Q: Which surface of the Yersinia enterocolitica type 3 secretion chaperone YscG does this antibody Fv cover?

Target: MKYKLNVLLAEIALIGTGNHCHEEANCIAEWLHLKGEEEAVQLIQLSSLMNRGDYASALQQGNKSTYPDLEPWLALCEYRLGLGNALESRLNRLATSQDPRIQTFVNGMKEQLKT

Starting Fv: VH: EVQLVESGGGLVQPGGSLRLSCAASGFNFSKAFMNWVRQAPGKGLEWVGEILVMPFGYTTHYAESVKGRFTISRDDSKNSLYLQMNSLKTEDTAVYYCARDPIPQLKSNKGKNPYDPWGQGTTVTVSS VL: DIVMTQTPLSLSVTPGQPASISCKSSQSLEDEDGNKFINWVLQKPGQSPQRLIYEASNRASGVPDRFSGSGSGTDFTLKISRVEAEDVGVYYCMQLKKLWTFGQGTKLEIK

This is the structural model for those sequences.
Amino acid sequence: MKYKLNVLLAEIALIGTGNHCHEEANCIAEWLHLKGEEEAVQLIQLSSLMNRGDYASALQQGNKSTYPDLEPWLALCEYRLGLGNALESRLNRLATSQDPRIQTFVNGMKEQLKT
Amino acid sequence: EVQLVESGGGLVQPGGSLRLSCAASGFNFSKAFMNWVRQAPGKGLEWVGEILVMPFGYTTHYAESVKGRFTISRDDSKNSLYLQMNSLKTEDTAVYYCARDPIPQLKSNKGKNPYDPWGQGTTVTVSS
Amino acid sequence: DIVMTQTPLSLSVTPGQPASISCKSSQSLEDEDGNKFINWVLQKPGQSPQRLIYEASNRASGVPDRFSGSGSGTDFTLKISRVEAEDVGVYYCMQLKKLWTFGQGTKLEIK
Repeated sequence: MKYKLNVLLAEIALIGTGNHCHEEANCIAEWLHLKGEEEAVQLIQLSSLMNRGDYASALQQGNKSTYPDLEPWLALCEYRLGLGNALESRLNRLATSQDPRIQTFVNGMKEQLKT
Repeated sequence: EVQLVESGGGLVQPGGSLRLSCAASGFNFSKAFMNWVRQAPGKGLEWVGEILVMPFGYTTHYAESVKGRFTISRDDSKNSLYLQMNSLKTEDTAVYYCARDPIPQLKSNKGKNPYDPWGQGTTVTVSS
Repeated sequence: DIVMTQTPLSLSVTPGQPASISCKSSQSLEDEDGNKFINWVLQKPGQSPQRLIYEASNRASGVPDRFSGSGSGTDFTLKISRVEAEDVGVYYCMQLKKLWTFGQGTKLEIK
């Protein structure tokens, strides 16, 4: 199996955001932007903001995108920020997903919210 | 019933170490952002730090006053939250609470118990 | 860090009289959608803190309607229209826009 350079760099950047290497991850994201890899750019930027505790900026920026793989992360931001109406709306929309991982996430979140 | 029970507090000398535990029950611990908050005698609440959940790599954040000295960890299989405190100072004397993030208020959960799930606290005294 | 400044730090009130507590943040607690990332909590004597007001102005379940919250931007207020004996305790504002920070607390006492 052959790895594309862009995929490897995105994975390295995400690891960097979890290890306080935000400037380095941003440099990778800027290069990926020049290459048109906008989903990876959004994921890296979202991950960097959340790992710096800036959940409000992460949610605001993530809401401007249409990438389905970010949805659970945005729901967790809404949970952390106490945004109950937004969270409920998002979970109800995600409840119709065909992805078993999304279904598992939604069910776990709804159970948590009942307490 | 939602419960958080802190333990591990005690008397320790400056420069010493202490490990606090928080046992959680009655909710899905693995989906909850967890916090440590402390309250020095006669003083207000001070946030100590947080630990995120597995999708975020269990990332931790700390107040500047404890950064580099305290470490938060969790074991989702044991529904347990931990605070490792090293290089303790007299100003670390406080009651330490573990706290789940407040449950967001939804239309579907109106009328539920209004309290945030905090523990009763465990006392740490740092003195010579 | 977002610094939260409460005034007053202590408040002594005759039962039945109103009370007002101010909280000022070092940064805006709003986003572009007008969400307000501030809660008010009450710590009664010998108890853990409990949520009173969420999102600046919404009462948590079971909180009497004599409690109200208001404000925007960096300036927020908690009001009690008629203080009762059970309202004794320390009131904190807290922000959750970023890493949690609390105001210094306002101790409410009965005259």

A: A mostly helical patch, including Y55, the stretch from L76 to E88, and the C-terminal end. Binder residues carry VH or VL, target residues have no prefix, and numbering is sequential along each chain. All structures and outcomes here are computed predictions, not measurements.

Q: Does binding rise after VH F33E+K107H? VH F33 lies against Y55, L76 and R80, and the VH K107 backbone hydrogen-bonds to E88.

A: No, predicted binding falls. VH H107 keeps that bond and VH E33 forms a salt bridge with R80, but the pose shifts and VH F56 leaves M50 and W73. R80 already has acidic partners, so another may be unfavorable, though neither mutation is isolated.

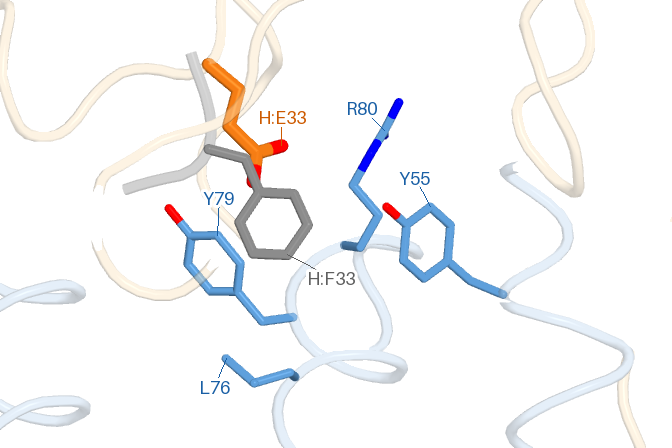
VH F33E near Y55, L76 and R80, with the old side chain gray, the new one orange and target residues blue. These views use one predicted model apiece and draw its polar contacts as dashes; the text counts only contacts that most of the models share.

Q: Does VH F33N alone, replacing the same ring, make the Fv bind better?

A: No, modelled binding stays about the same. VH N33 only grazes R80, and VH D101 loses its salt bridge there. The ring appears dispensable in this design.

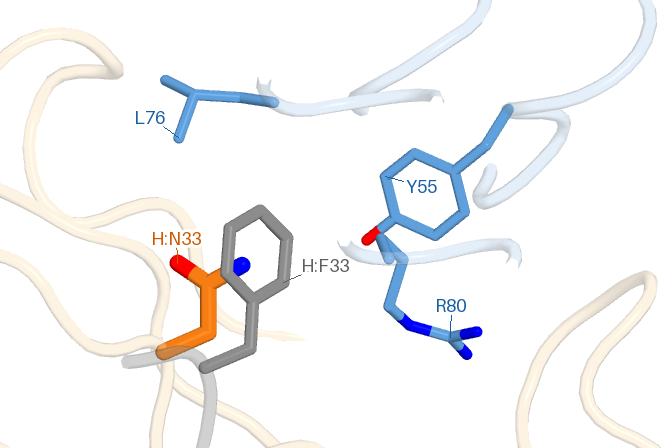
VH F33N beside Y55, L76 and R80.

Q: True or false: VH Q105N + VL D33Y+F37Y+K97R would outperform the running best. VH Q105 skims G84 and N85, VL D33 has no stable contact, VL F37 meets A56, L81 and L83, and VL K97 meets A56.

A: False, they are predicted to tie. VH N105 and VL Y37 keep the old contacts, while VL Y33 and VL R97 only brush the target, probably adding little.

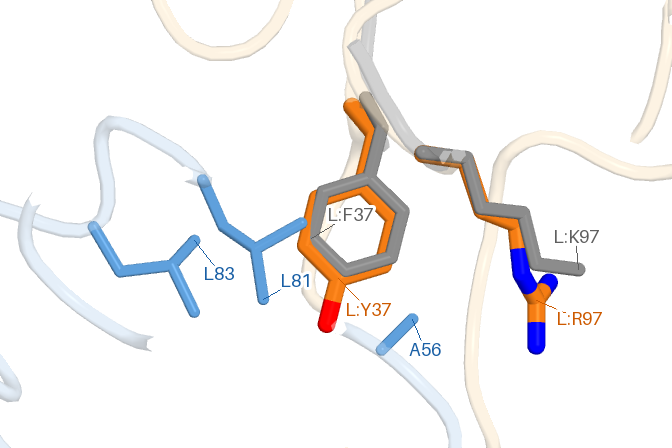
VL F37Y+K97R with A56, L81 and L83.

Q: Does binding rise with VH F33N+I103M + VL L96Y+L99Y? Besides the VH F33 ring, this replaces VH I103, against Y79 and L113; VL L96, touching L81 with its backbone bonded to R80; and VL L99, grazing G53 and R80.

A: No, predicted binding falls sharply. No reliable pose emerges, so contacts cannot show which mutation is responsible.

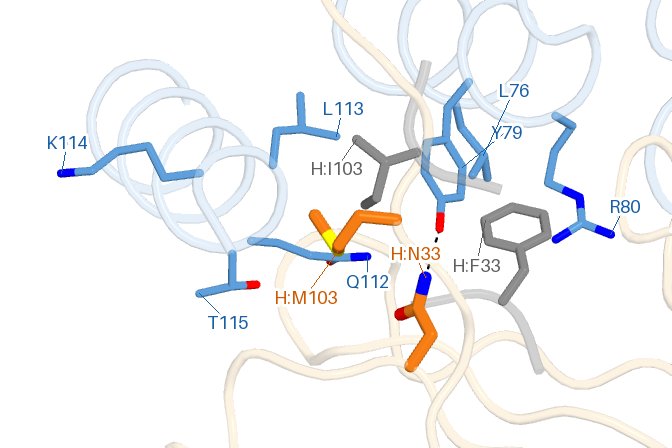
VH F33N+I103M among L76, Y79, R80 and L113.

Q: Does VL N35I+E55K improve binding? VL N35 rests on L83, and VL E55 skims the G82 to G84 loop.

A: No, it is expected to bind far worse, and its placement is uncertain. Losing a polar amide or reversing a charge beside that loop could be responsible.

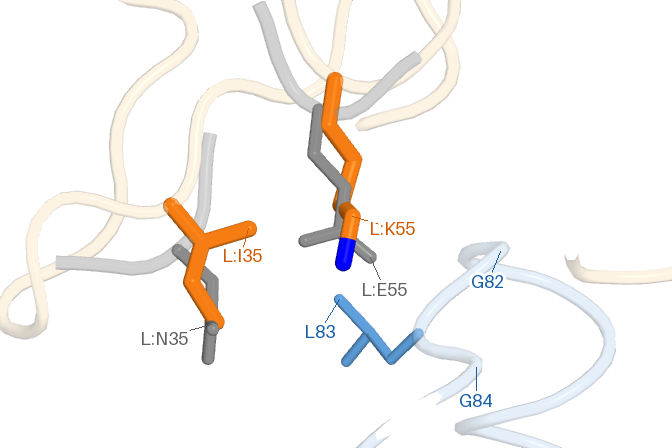
VL N35I+E55K by G82, L83 and G84.

Q: True or false: VH A32H+Q105H + VL E55Y+L96D would beat the running best. VH A32 grazes Q112, VH Q105 and VL E55 skim the surface around G84, and VL L96 contacts R80 and L81.

A: False, it is predicted to underperform badly, with no dependable pose. Burying an acid beside L81 may be costly, but any of these mutations could contribute.

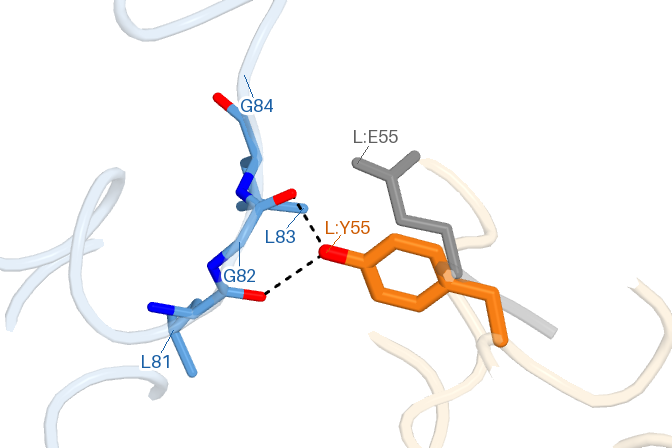
VL E55Y near L81, G82, L83 and G84.

Q: Does binding rise after VH K107P + VL E32S? The VH K107 backbone bonds to E88, and VL E32 touches and hydrogen-bonds to Q60.

A: Yes, predicted binding rises, making this the running best. VH P107 nestles against N85 and E88, VL S32 keeps the Q60 bond, and VH F33 gains Y79. Proline may stiffen CDR-H3, and serine bonds with a less flexible side chain, but their effects cannot be separated.

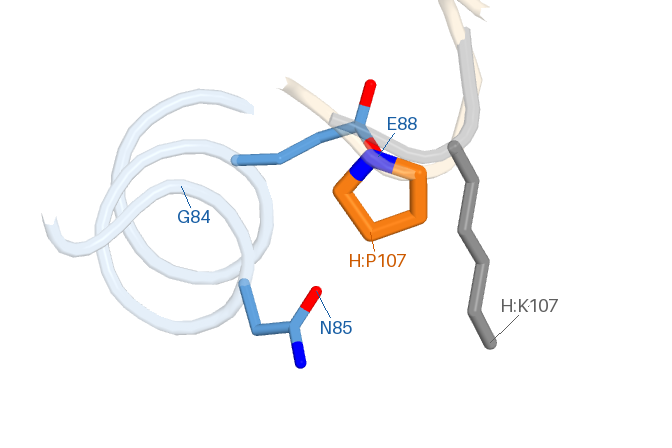
VH K107P with G84, N85 and E88.

Q: Does VL K97R alone help? The lysine leans on A56.

A: No, computed binding stays about level. Arginine also leans on A56, apparently doing the same job with the same charge.

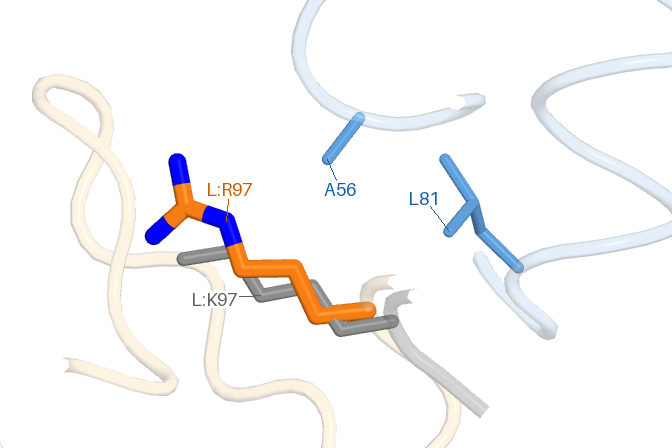
VL K97R beside A56 and L81.

Q: True or false: VL L96W would outperform the running best. The leucine's backbone hydrogen-bonds to R80.

A: True, by a slight predicted margin, and it carries forward. VL W96 loses that bond but lies against L81. The pose shifts, bringing VH L52 onto R80, VH V53 onto Y79 and VH P55 onto Q112. The new packing may just outweigh the hydrogen bonds lost here and at Y55 and Q112.

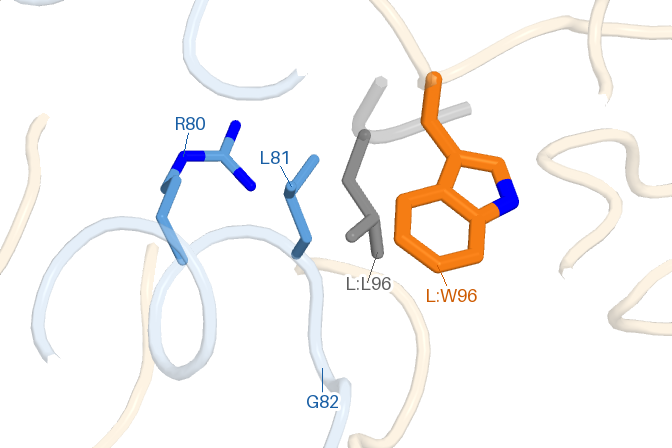
VL L96W with R80, L81 and G82.

Q: Does binding rise after VH P55L+Q105N? VH P55 touches Q112, and VH Q105 brushes G82, G84 and N85.

A: No, it stays flat in the prediction. VH L55 adds L76 and M109, and VH N105 makes backbone-to-backbone hydrogen bonds with G82 and G84. However, VH V53 leaves Y79 and VH F56 leaves Y55, perhaps cancelling the gains.

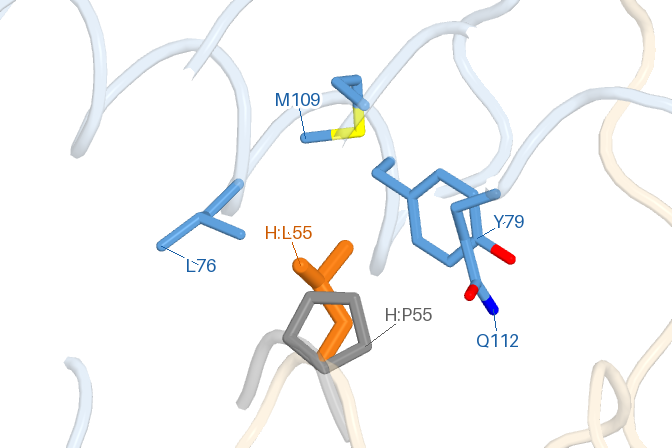
VH P55L among L76, Y79, M109 and Q112.

Q: Does VH P55F+L106S+N109R + VL L99T bind better? VH P55 meets Q112, VH L106 sits against Y79, G84 and L113, VH N109 has no lasting contact, and VL L99 touches G53.

A: No, predicted binding is far worse, with no trustworthy pose. Swapping contacting leucines for small polar residues is a plausible but unisolated cause.

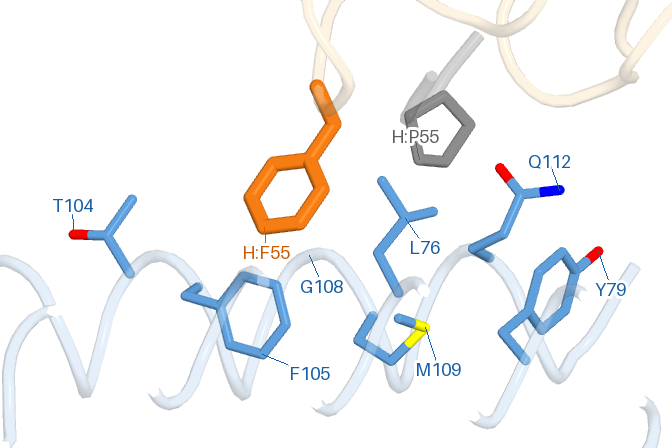
VH P55F near L76, Y79, F105, M109 and Q112.

Q: True or false: VH P55L+Q105E would beat the running best. It again replaces the proline on Q112 and the glutamine near G84.

A: False, the models give a tie. VH L55 reaches L76, Y79, M109 and Q112, while VH E105 merely grazes G84. VH V53 and VH F56 lose the same contacts as with the earlier leucine, suggesting it only redistributes packing.

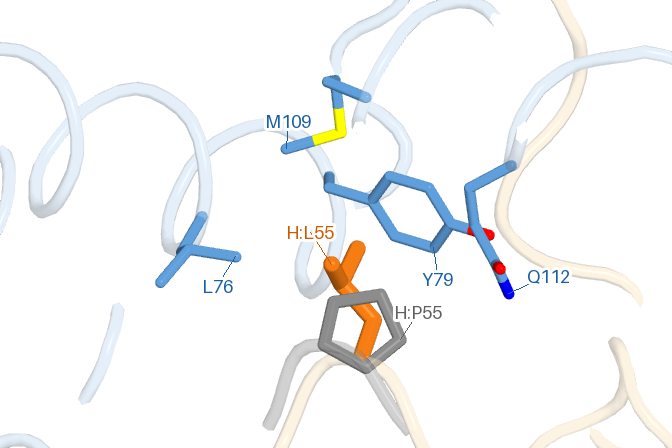
VH P55L beside L76, Y79, M109 and Q112.

Q: Does binding rise after VH S108Q? The serine only brushes L113.

A: No, modelled binding falls. VH Q108 hydrogen-bonds to the L113 backbone, but R80 loses its salt bridge with VH E50 and its contact with VH L52. The new bond probably cannot repay that.

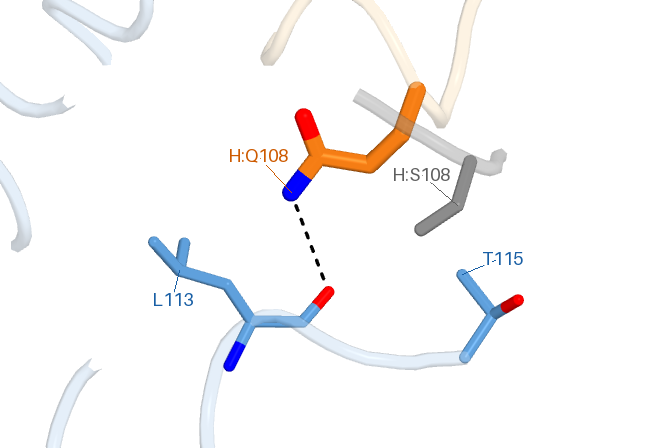
VH S108Q with L113 and T115.

Q: Does VL D33Y+F37Y+K97R+W100P improve binding? VL F37 rests on L81 and L83, VL K97 on A56, and neither VL D33 nor VL W100 has a steady partner on the target.

A: Yes, predicted binding goes up, and this becomes the running best. VL Y33 touches and hydrogen-bonds to N63, VL Y37 meets A56 and L81, and VL R97 adds a salt bridge with D54. VL P100 makes no stable contact. The other three mutations appeared in an earlier tie, so the proline or the changed background, including VL W96, may position them better.

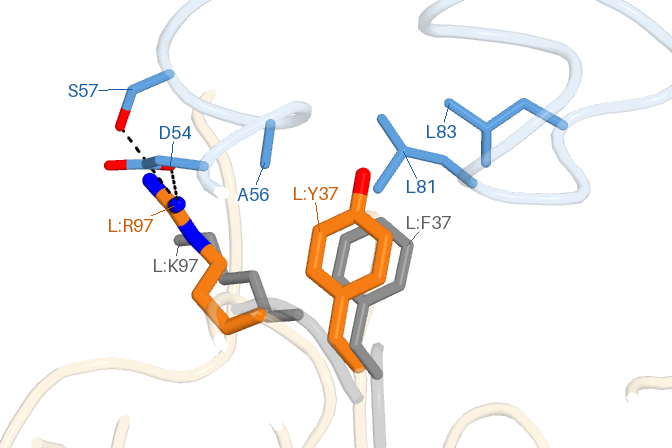
VL F37Y+K97R among D54, A56, L81 and L83.

Q: True or false: VH T59F would outperform the running best. The threonine grazes Y55.

A: False, it is predicted to underperform. VH F59 settles against Y55, but VH V53, VH P55 and VH F56 lose packing with Y79, Q112 and L76 respectively. The bulky ring may displace CDR-H2.

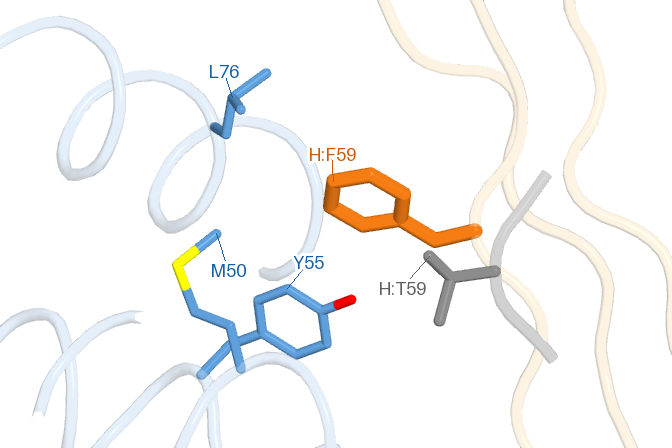
VH T59F near M50, Y55 and L76.

Q: Which design is best overall?

A: The one carrying VH K107P + VL E32S+D33Y+F37Y+L96W+K97R+W100P. It is predicted to bind far better than the start, with a confidently modelled interface.

Final Fv: VH: EVQLVESGGGLVQPGGSLRLSCAASGFNFSKAFMNWVRQAPGKGLEWVGEILVMPFGYTTHYAESVKGRFTISRDDSKNSLYLQMNSLKTEDTAVYYCARDPIPQLPSNKGKNPYDPWGQGTTVTVSS VL: DIVMTQTPLSLSVTPGQPASISCKSSQSLEDSYGNKYINWVLQKPGQSPQRLIYEASNRASGVPDRFSGSGSGTDFTLKISRVEAEDVGVYYCMQWRKLPTFGQGTKLEIK

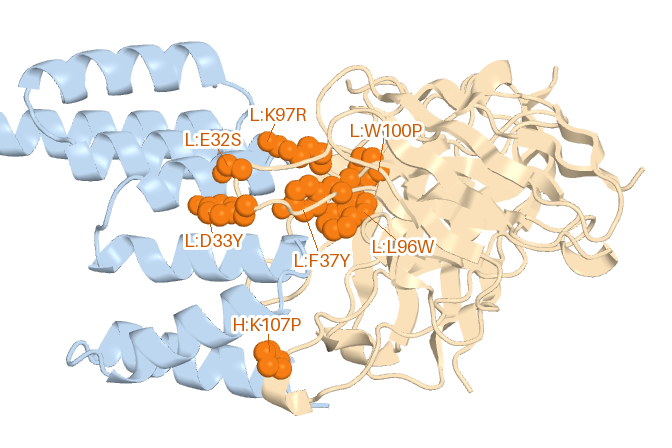
The whole final complex, target pale blue and binder pale orange, with side chains that differ from the start as orange spheres.

Q: What does this target want from a binder?

A: The predictions favor acids at VH E50 and VH D101 pairing with R80, surrounded by nonpolar side chains such as VH L52, VH V53 and VH F56 over Y55, L76, Y79 and R80. In CDR-H3, they favor leucine at VH 106, proline at VH 107 and a small serine at VH 108 around E88.

The favored VL puts aromatics at VL 96 and VL 37 against L81, tyrosine at VL 33 by N63, and arginine at VL 97 by D54, though only the tryptophan's slight benefit is isolated.

They disfavor the larger VH F59 and VH Q108, whose new contacts come with losses elsewhere. More tentatively, since these came in combinations, they disfavor acids at VH 33 or VL 96, lysine at VL 55, and polar replacements for VH L106 and VL L99.